User: The target is a Mn-dependent transcriptional regulator from Methanomicrobiales.

Target sequence: MTPVEGLELAPRKVGFLRFLSERGGSARTTEIAAHFGVDPSTITKIIGDLAETGYLHHTPYYGVSLTDEGKQYAQFLVKRHRILSLLLVRNGLSREDACREVSRFESFISRNAIDTMCRAMGHPQLGACGEITHDDGCLAENARHEHGKKRIVRS

Starting binder: DDDDDDDDDIKKILREIVEIFLIMFVFLDSILNELKKKKKRSSDKDSPETKRELEEIRKIMKKLKKLFLKIISFIMSILEFFEDDKDDD

Here is the predicted structure of the unmutated complex.
């Protein structure tokens, strides 16, 4: 099927799915509105748009929850955010400043670019904002790299 | 096929530029780590000229990294302006 490029969603929608993922995959509409500081009507519009993509379900009494596809997509969104934040923190930004800056531009960075950066950074396990969860392709590359237990680090 | 997506073409180009600078930034960071390891591995046997040349290269690469961050920040401000399209808001 069509691979996910990572450029499908606008910045606000990316932040929305990352928020849901970090809360276990669901949240009430009021919690979301409070977190982002926006009107409930804006949240309702975002919910409608994201429901049409198949990334979440709207449940009238419980708010919204991620679908299985939504969870997988959000895993990439979180990984991207944490890799970009790690890069900025390594180069002098505070954790809060790095997360804020990355939230501004992460939606513009493709999966291909992130995979390239992840390889060049050595598939880091811990990011500035939390653990970096690698996808199946990244884990497979790490497994091949580890099979020989070669000392590839040149400290 | 003359449509109104000239802004979309500009956004695509700016996005690709940001991606290129981010990738280059990561490689510059890797090179700087290699140079830092080489300096630390350098002993008293290295001539003063060699040490000065390595330090000058490190300084230039640090300046390039900072320049790339400034360019990325500038381009992102432009992209954010396009996302705040006055006509659609």
């Amino acid at each position: 099927m069509t691979p996910v490029e990572g450029l499908e969603l606008a910045p606000r929608k990316v932040g929305f799915l990352r928020f849901l993922s970090e809360r276990g995959g669901s949240a009430r509409t009021t919690e979301i509105a409070a977190h982002f500081g926006v009107d409930p009507s804006t949240i309702t519009k975002i919910i409608g748009d994201l429901a049409e993509t198949g990334y979440l379900h709207h449940t009238p009494y419980y708010g919204v929850s991620l679908t299985d596809e939504g969870k997988q997509y959000a895993q990439f969104l979180v990984k991207r955010h944490r890799i970009l934040s790690l890069l900025l923190v390594r180069n002098g930004l505070s954790r809060e400043d790095a997360c804020r800056e990355v939230s501004r531009f992460e939606s513009f960075i493709s999966r291909n670019a992130i995979d390239t950066m992840c390889r060049a950074m050595g598939h880091p396990q811990l990011g500035a904002c939390g653990e970096i969860t690698h996808d199946d392709g990244c884990l497979a590359e790490n497994a091949r790299h580890e099979h020989g237990k070669k000392r590839i680090v040149r400290s | 096929d003359d449509d109104d997506d000239d802004d979309d073409d500009i956004k695509k180009i700016l996005r690709e530029i940001v991606e290129i600078f981010l990738i280059m930034f990561v490689f510059l960071d890797s090179i700087l780590n290699e140079l830092k390891k080489k300096k630390k591995r350098s002993s008293d046997k290295d001539s003063p000229e060699t040490k000065r040349e390595l330090e000058e290269i490190r300084k230039i690469m640090k300046k390039l990294k900072k320049l790339f961050l400034k360019i990325i920040s500038f381009i992102m401000s432009i992209l954010e302006f396009f996302e705040d399209d006055k006509d659609d808001d």

Model: All structures and outcomes here are computed rather than measured, so every effect on binding is a prediction.

User: What does R15T/F25Y/D29G do in the first round?

Model: It scores below the starting design, which stays in place. Originally, binder Arg15 rests against target Leu7 and Phe108, binder Phe25 meets target Leu87 and Asn91, and binder Asp29 grazes that asparagine. The variant cannot be placed reliably, so its contacts are unknown. Threonine's shorter reach, tyrosine's added hydroxyl or glycine's tendency to loosen a helix could each be responsible.

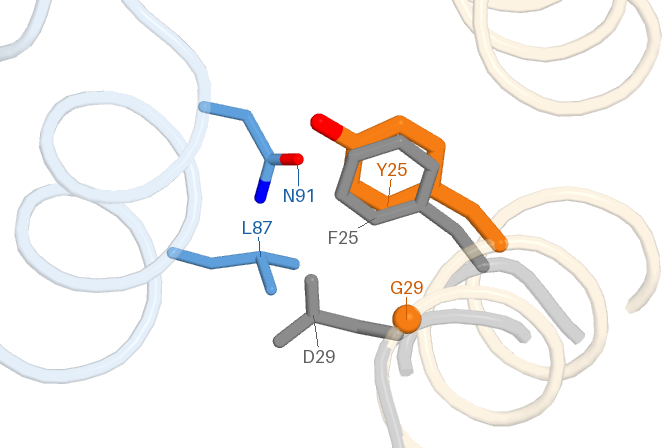
F25Y/D29G is overlaid on the earlier pose near target Leu87 and Asn91, with old side chains gray, new ones orange and target residues blue. Only one of the repeated predictions is pictured each time, with dashes for its possible hydrogen bonds; some don't hold up in repeat predictions, and the text doesn't count them.

User: What about S30N alone?

Model: Predicted binding is stronger, making this the best design so far. Ser30, on the binder's first helix, has no consistent partner, whereas Asn30 hydrogen-bonds to the backbone of target Ala120. The longer amide probably spans a gap that serine cannot.

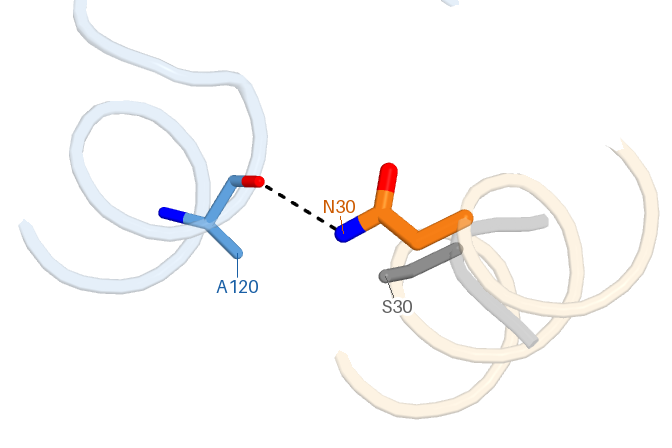
S30N is shown with target Ala120.

User: How does F25L/E83Q fare on top of that?

Model: The pair is predicted to be advantageous, and both swaps carry forward. Binder Leu25 keeps the contact with target Leu87 but drops the one with Asn91. On the binder's second helix, Gln83 lies against target Phe108 as glutamate did, and elsewhere binder Ile23 gains target Met117. A neutral amide may suit an aromatic neighbor better than a charge, though neither swap can be credited separately.

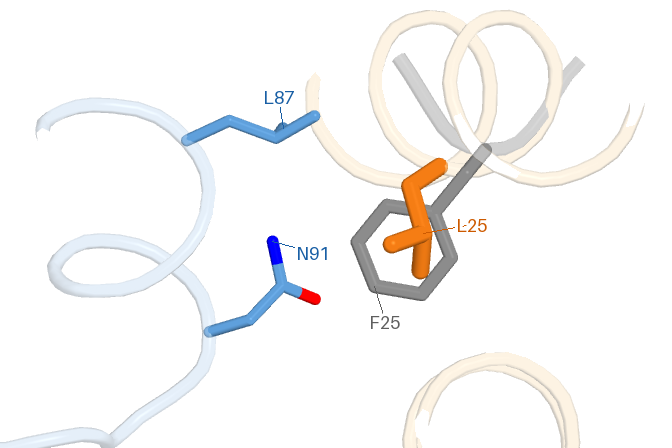
F25L appears beside target Leu87 and Asn91.

User: And R15T/L22V?

Model: Predicted binding is far weaker, so neither is kept. Before the swaps, binder Arg15 touches target Phe108, while binder Leu22 nestles among target Leu84, Leu87, Phe105, Ile109 and Met117. No dependable arrangement emerges afterward. Valine may be too short to fill that hydrophobic pocket, but the loss of arginine could also contribute.

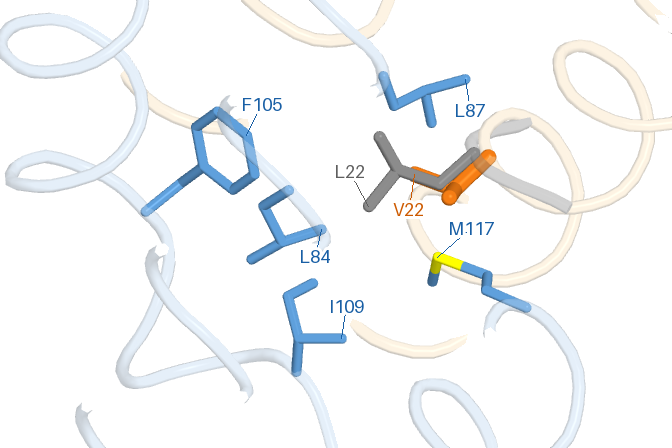
L22V is superimposed on the earlier pose among target Leu84, Leu87, Phe105, Ile109 and Met117.

User: What happens with V26W/D29E/K65L?

Model: It scores far below the best design so far and is dropped. Binder Val26 normally fits against target Leu87, Met117, Ala120 and Met121, and binder Asp29 and Lys65 both hydrogen-bond to target Asn91. The variant's placement is uncertain. Tryptophan plausibly overcrowds the valine's site, and a leucine side chain cannot replace lysine's hydrogen bond, but these effects are not separated.

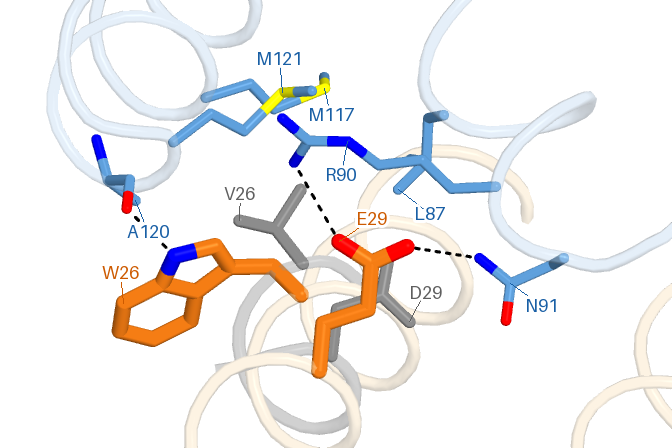
V26W/D29E is drawn with target Leu87, Arg90, Asn91, Met117, Ala120 and Met121.

User: How does R15K/L69E compare?

Model: It is expected to reduce affinity and is set aside. Binder Lys15 preserves arginine's contact with target Phe108. Binder Leu69, however, sits against target Asn91, which Glu69 only skims. Putting a charge in place of that hydrophobic packing is a plausible cost, although the lysine may share the blame.

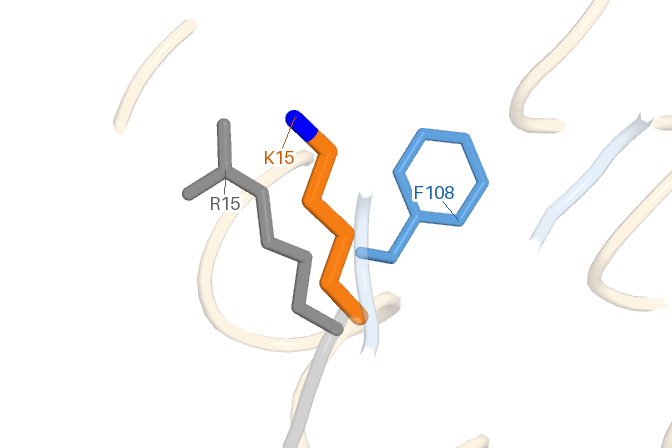
R15K is shown next to target Phe108.

User: What comes of F27H/K40E/M76V?

Model: This round is expected to enhance affinity, and all three swaps are kept. Binder Val76 lies against target Arg104 and Phe105, where methionine met Phe105 and Phe108. Binder His27 touches target Ala120 more lightly than phenylalanine did, and binder position 40 has no stable partner either way. Binder Ile23 also loses target Met117, and binder Gln83 loses target Phe108. These contacts do not readily explain the gain.

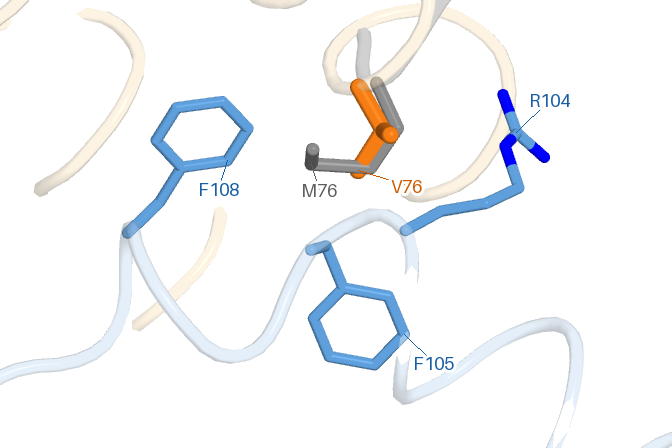
M76V appears with target Arg104, Phe105 and Phe108.

User: What does E19A/N33D do?

Model: It is predicted to be tolerated, with no real gain, so it is not adopted. Binder Glu19 rests on target Ile109 and Ala113 and hydrogen-bonds to target Ser110, including its backbone. Alanine gives up those bonds and only brushes target Ile109, Ala113 and Met117, while binder position 33 stays unengaged. New packing of binder Val18 on target Ile109 and binder Ile23 on target Met117 may compensate.

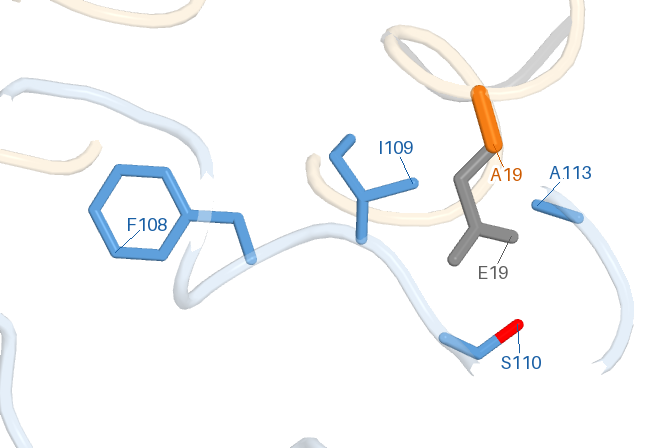
E19A is pictured with target Phe108, Ile109, Ser110 and Ala113.

User: And L22R by itself?

Model: This swap is predicted to be severely damaging, so leucine stays. Binder Leu22 occupies the pocket formed by target Leu84, Leu87, Phe105, Ile109 and Met117, and with arginine the binder has no trustworthy docked position. The loss traces to this one site, most likely because a long, charged side chain is costly to bury among hydrophobic residues.

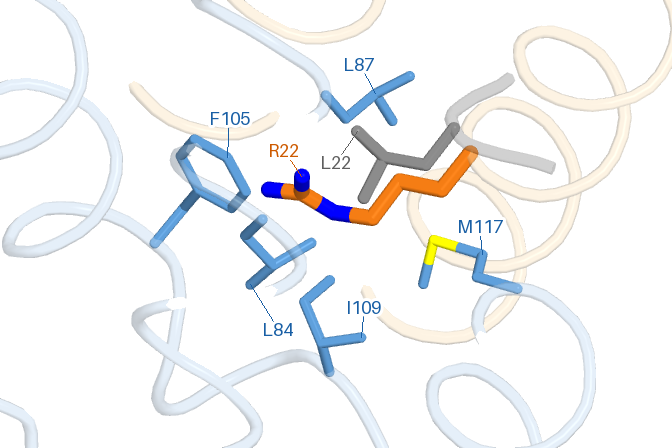
L22R is overlaid on the earlier pose with target Leu84, Leu87, Phe105, Ile109 and Met117.

User: Where does L69M/E80S/Q83L land?

Model: It scores about level with the best design so far, which stands. Binder Met69 settles against target Leu88 and Asn91, which leucine only grazed, and binder Leu83 adds target Phe108 to the existing contact with Pro11. In exchange, binder Ser80 forfeits the salt bridge to target Arg104, and binder Leu22 and Lys65 lose packing against target Phe105 and Asn91, respectively. The gains and losses may cancel.

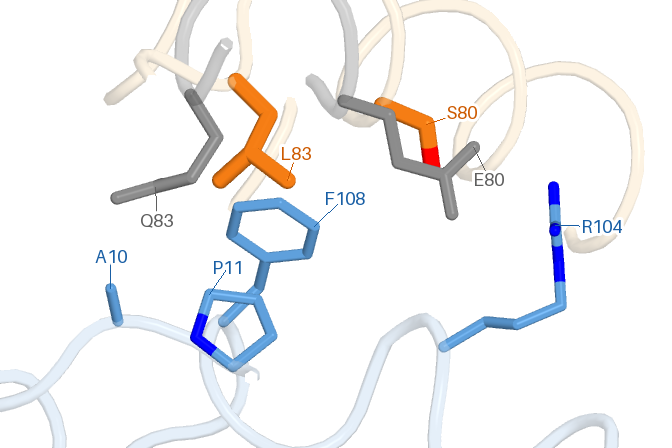
E80S/Q83L is drawn with target Ala10, Pro11, Arg104 and Phe108.

User: What about E80R/D87E?

Model: Predicted binding is essentially unchanged, and neither swap carries forward. Binder Arg80 replaces the salt bridge to target Arg104 with a close pairing of like charges. It also hydrogen-bonds to that residue's backbone and lies along target Arg104 and Phe108, which may offset the repulsion. In a binder loop, Glu87 loses aspartate's faint touch on target Ala10.

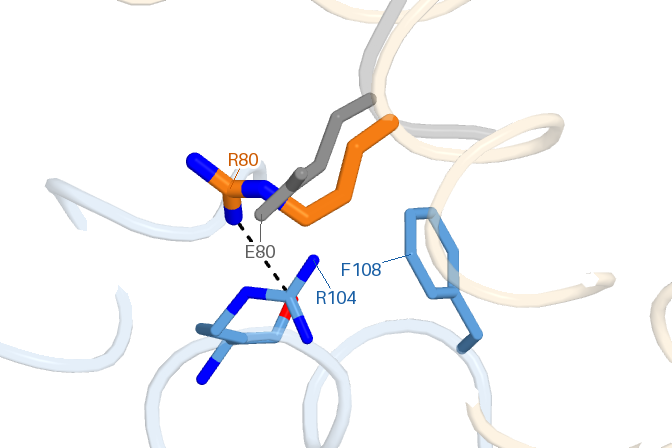
E80R is shown beside target Arg104 and Phe108.

User: How does N33W fare?

Model: It scores about the same and is not retained. Binder Asn33 has no regular partner, while tryptophan reaches Lys150 and Arg154 near the target's C-terminus. Binder Asp29 gains packing on target Arg90 but loses its hydrogen bond to Asn91, and binder Leu22 loses target Leu87. The extra reach brings no net predicted benefit.

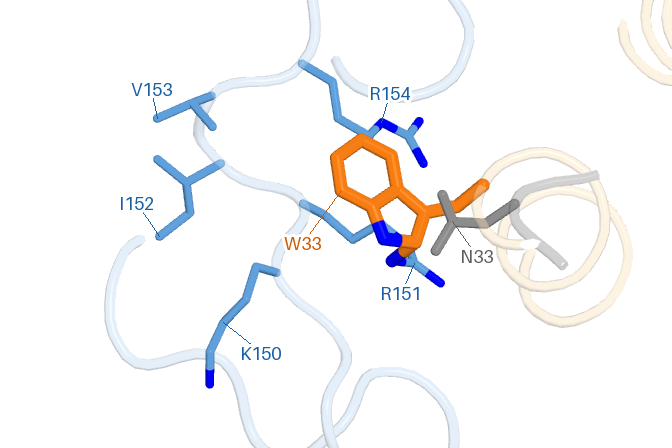
N33W appears with the target stretch from Lys150 to Arg154.

User: And K70R?

Model: The swap is predicted to be neutral, so lysine remains. Neither side chain at this position on the binder's second helix engages the target steadily, and both are positively charged, which fits the lack of effect.

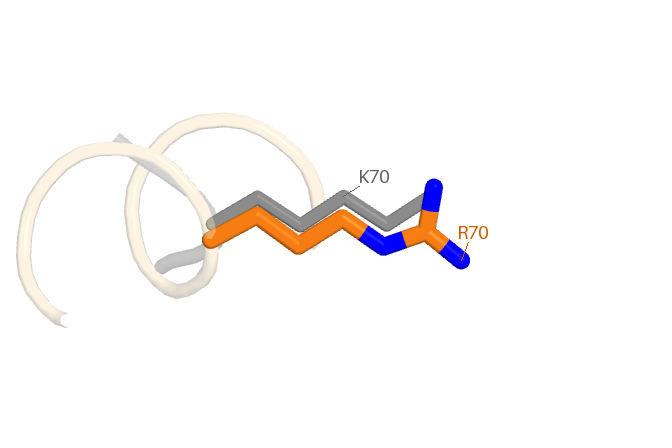
K70R is shown with no target residue close enough to draw.

User: What does V18L/K65R do?

Model: It scores above the best design so far and takes its place. Binder Val18 only grazes target Ile109, whereas Leu18 presses against both Phe105 and Ile109. Binder Arg65 stays against target Asn91 without lysine's hydrogen bond. Binder Ile23 and Gln83 regain target Met117 and Phe108, respectively, while binder Leu22 loses target Leu84 and binder Asp29 loses its bond to target Asn91. Leucine may cover the hydrophobic patch more fully, but its share is not isolated.

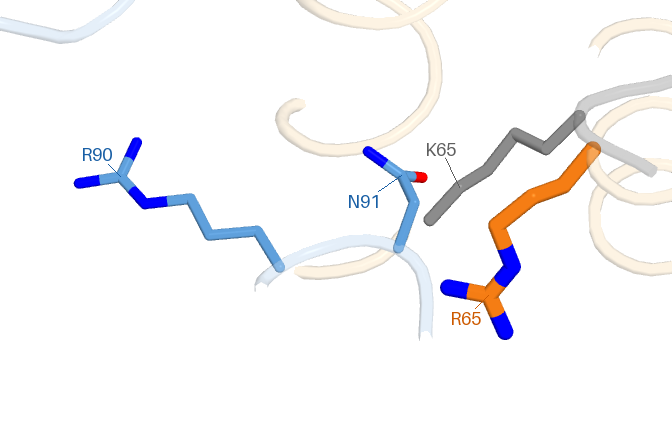
K65R is pictured near target Arg90 and Asn91.

User: What is the effect of L64Y?

Model: Expected affinity is about the same, and leucine is kept. Binder position 64 makes no lasting target contact with either residue, so the aromatic ring apparently has nothing to add.

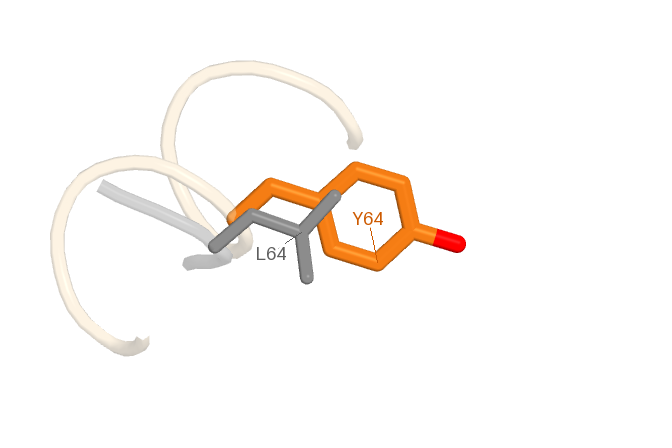
L64Y appears with no target residue within drawing range.

User: How about L18I/V26I/E80D?

Model: Predicted binding is weaker, so the set is discarded. Binder Ile18 holds target Phe105 but loses Ile109. Binder Ile26 has the same neighbors as valine, and binder Asp80 keeps the salt bridge to target Arg104 without glutamate's packing. Binder Leu69 gains target Asn91. Altered branching, extra bulk or shorter reach could each matter, so even conservative swaps can be costly together.

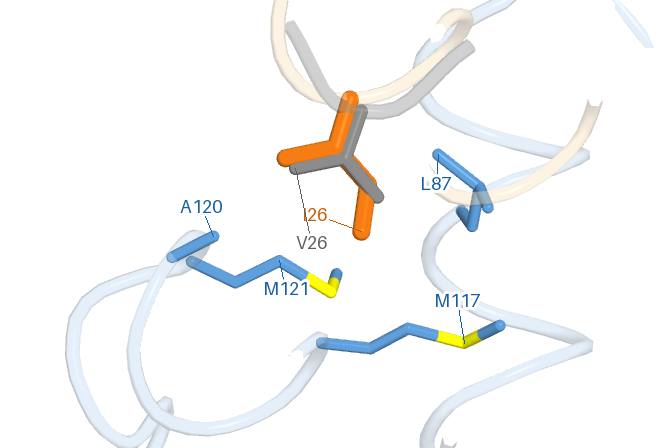
V26I is drawn among target Leu87, Met117, Ala120 and Met121.

User: What happens with E34D/K36E/K37D?

Model: These swaps are predicted to be tolerated, with no advantage, and are left out. None of these positions on the binder's first helix holds on to the target before or after. Binder Gln83 loses target Phe108, but neither that nor the added negative charge seems to matter much.

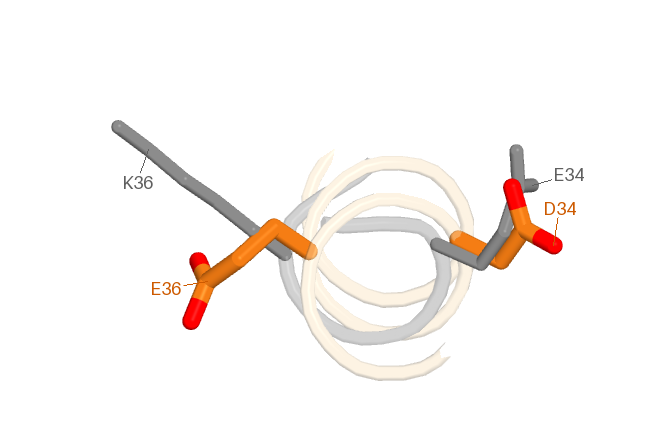
E34D/K36E is shown with no target residue near enough to include.

User: And N33W/K37D?

Model: It scores on a par with the best design so far, which is unchanged. Unlike asparagine, binder Trp33 leans on target Arg154, and binder Asp29 forms a salt bridge to the same arginine. Binder position 37 remains unengaged. Again, contacts with the target's C-terminal end yield no clear predicted gain.

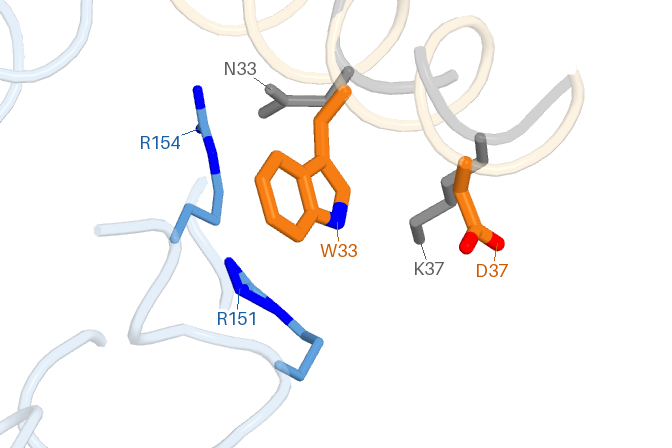
N33W/K37D appears with target Arg151 and Arg154.

User: Which design is best overall?

Model: The one carrying V18L/F25L/F27H/S30N/K40E/K65R/M76V/E83Q. It scores far above the start, and its interface is modeled with confidence.

Final binder: DDDDDDDDDIKKILREILEIFLIMLVHLDNILNELKKKKERSSDKDSPETKRELEEIRKIMKKLRKLFLKIISFIVSILEFFQDDKDDD

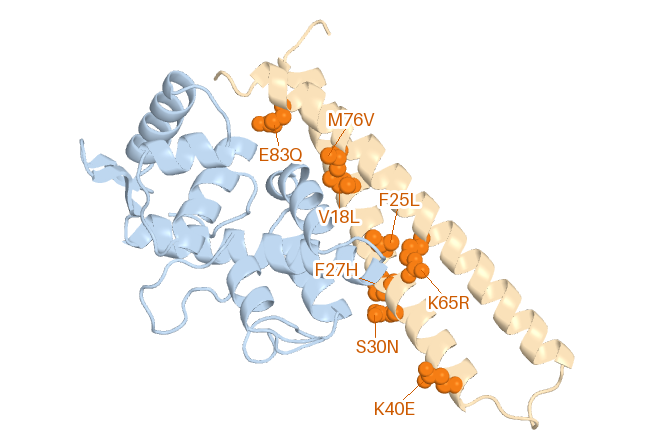
The whole final complex shows the target in pale blue and the binder in pale orange, with side chains that differ from the start as orange spheres.

User: What does this target want from a binder?

Model: The predictions favor a closely fitted aliphatic face on the binder's first helix. Leu22 sits at its center, against target Leu87, Phe105, Ile109 and Met117, flanked by binder Leu18, Ile23, Leu25 and a compact Val26. At the edge, binder Asn30 offers an amide to the backbone of target Ala120, the only gain traced to a single swap.

On the second helix, the favored design sets binder Arg65 against target Asn91 and binder Leu69 against target Leu93. The binder's hydrophobic Val76 and Leu79 and neutral Gln83 cover the region around target Phe105 and Phe108. Binder Glu19 and Glu80 form polar links to target Ser110 and Arg104, respectively, though both appear replaceable in the combinations tried.

The predictions argue most clearly against arginine at binder position 22. More tentatively, since these swaps come in groups, they disfavor shrinking binder Leu22, enlarging Val26, and placing threonine at 15 or glutamate at 69. Swaps at binder positions 33, 34, 36, 37, 64 and 70 offer little predicted benefit.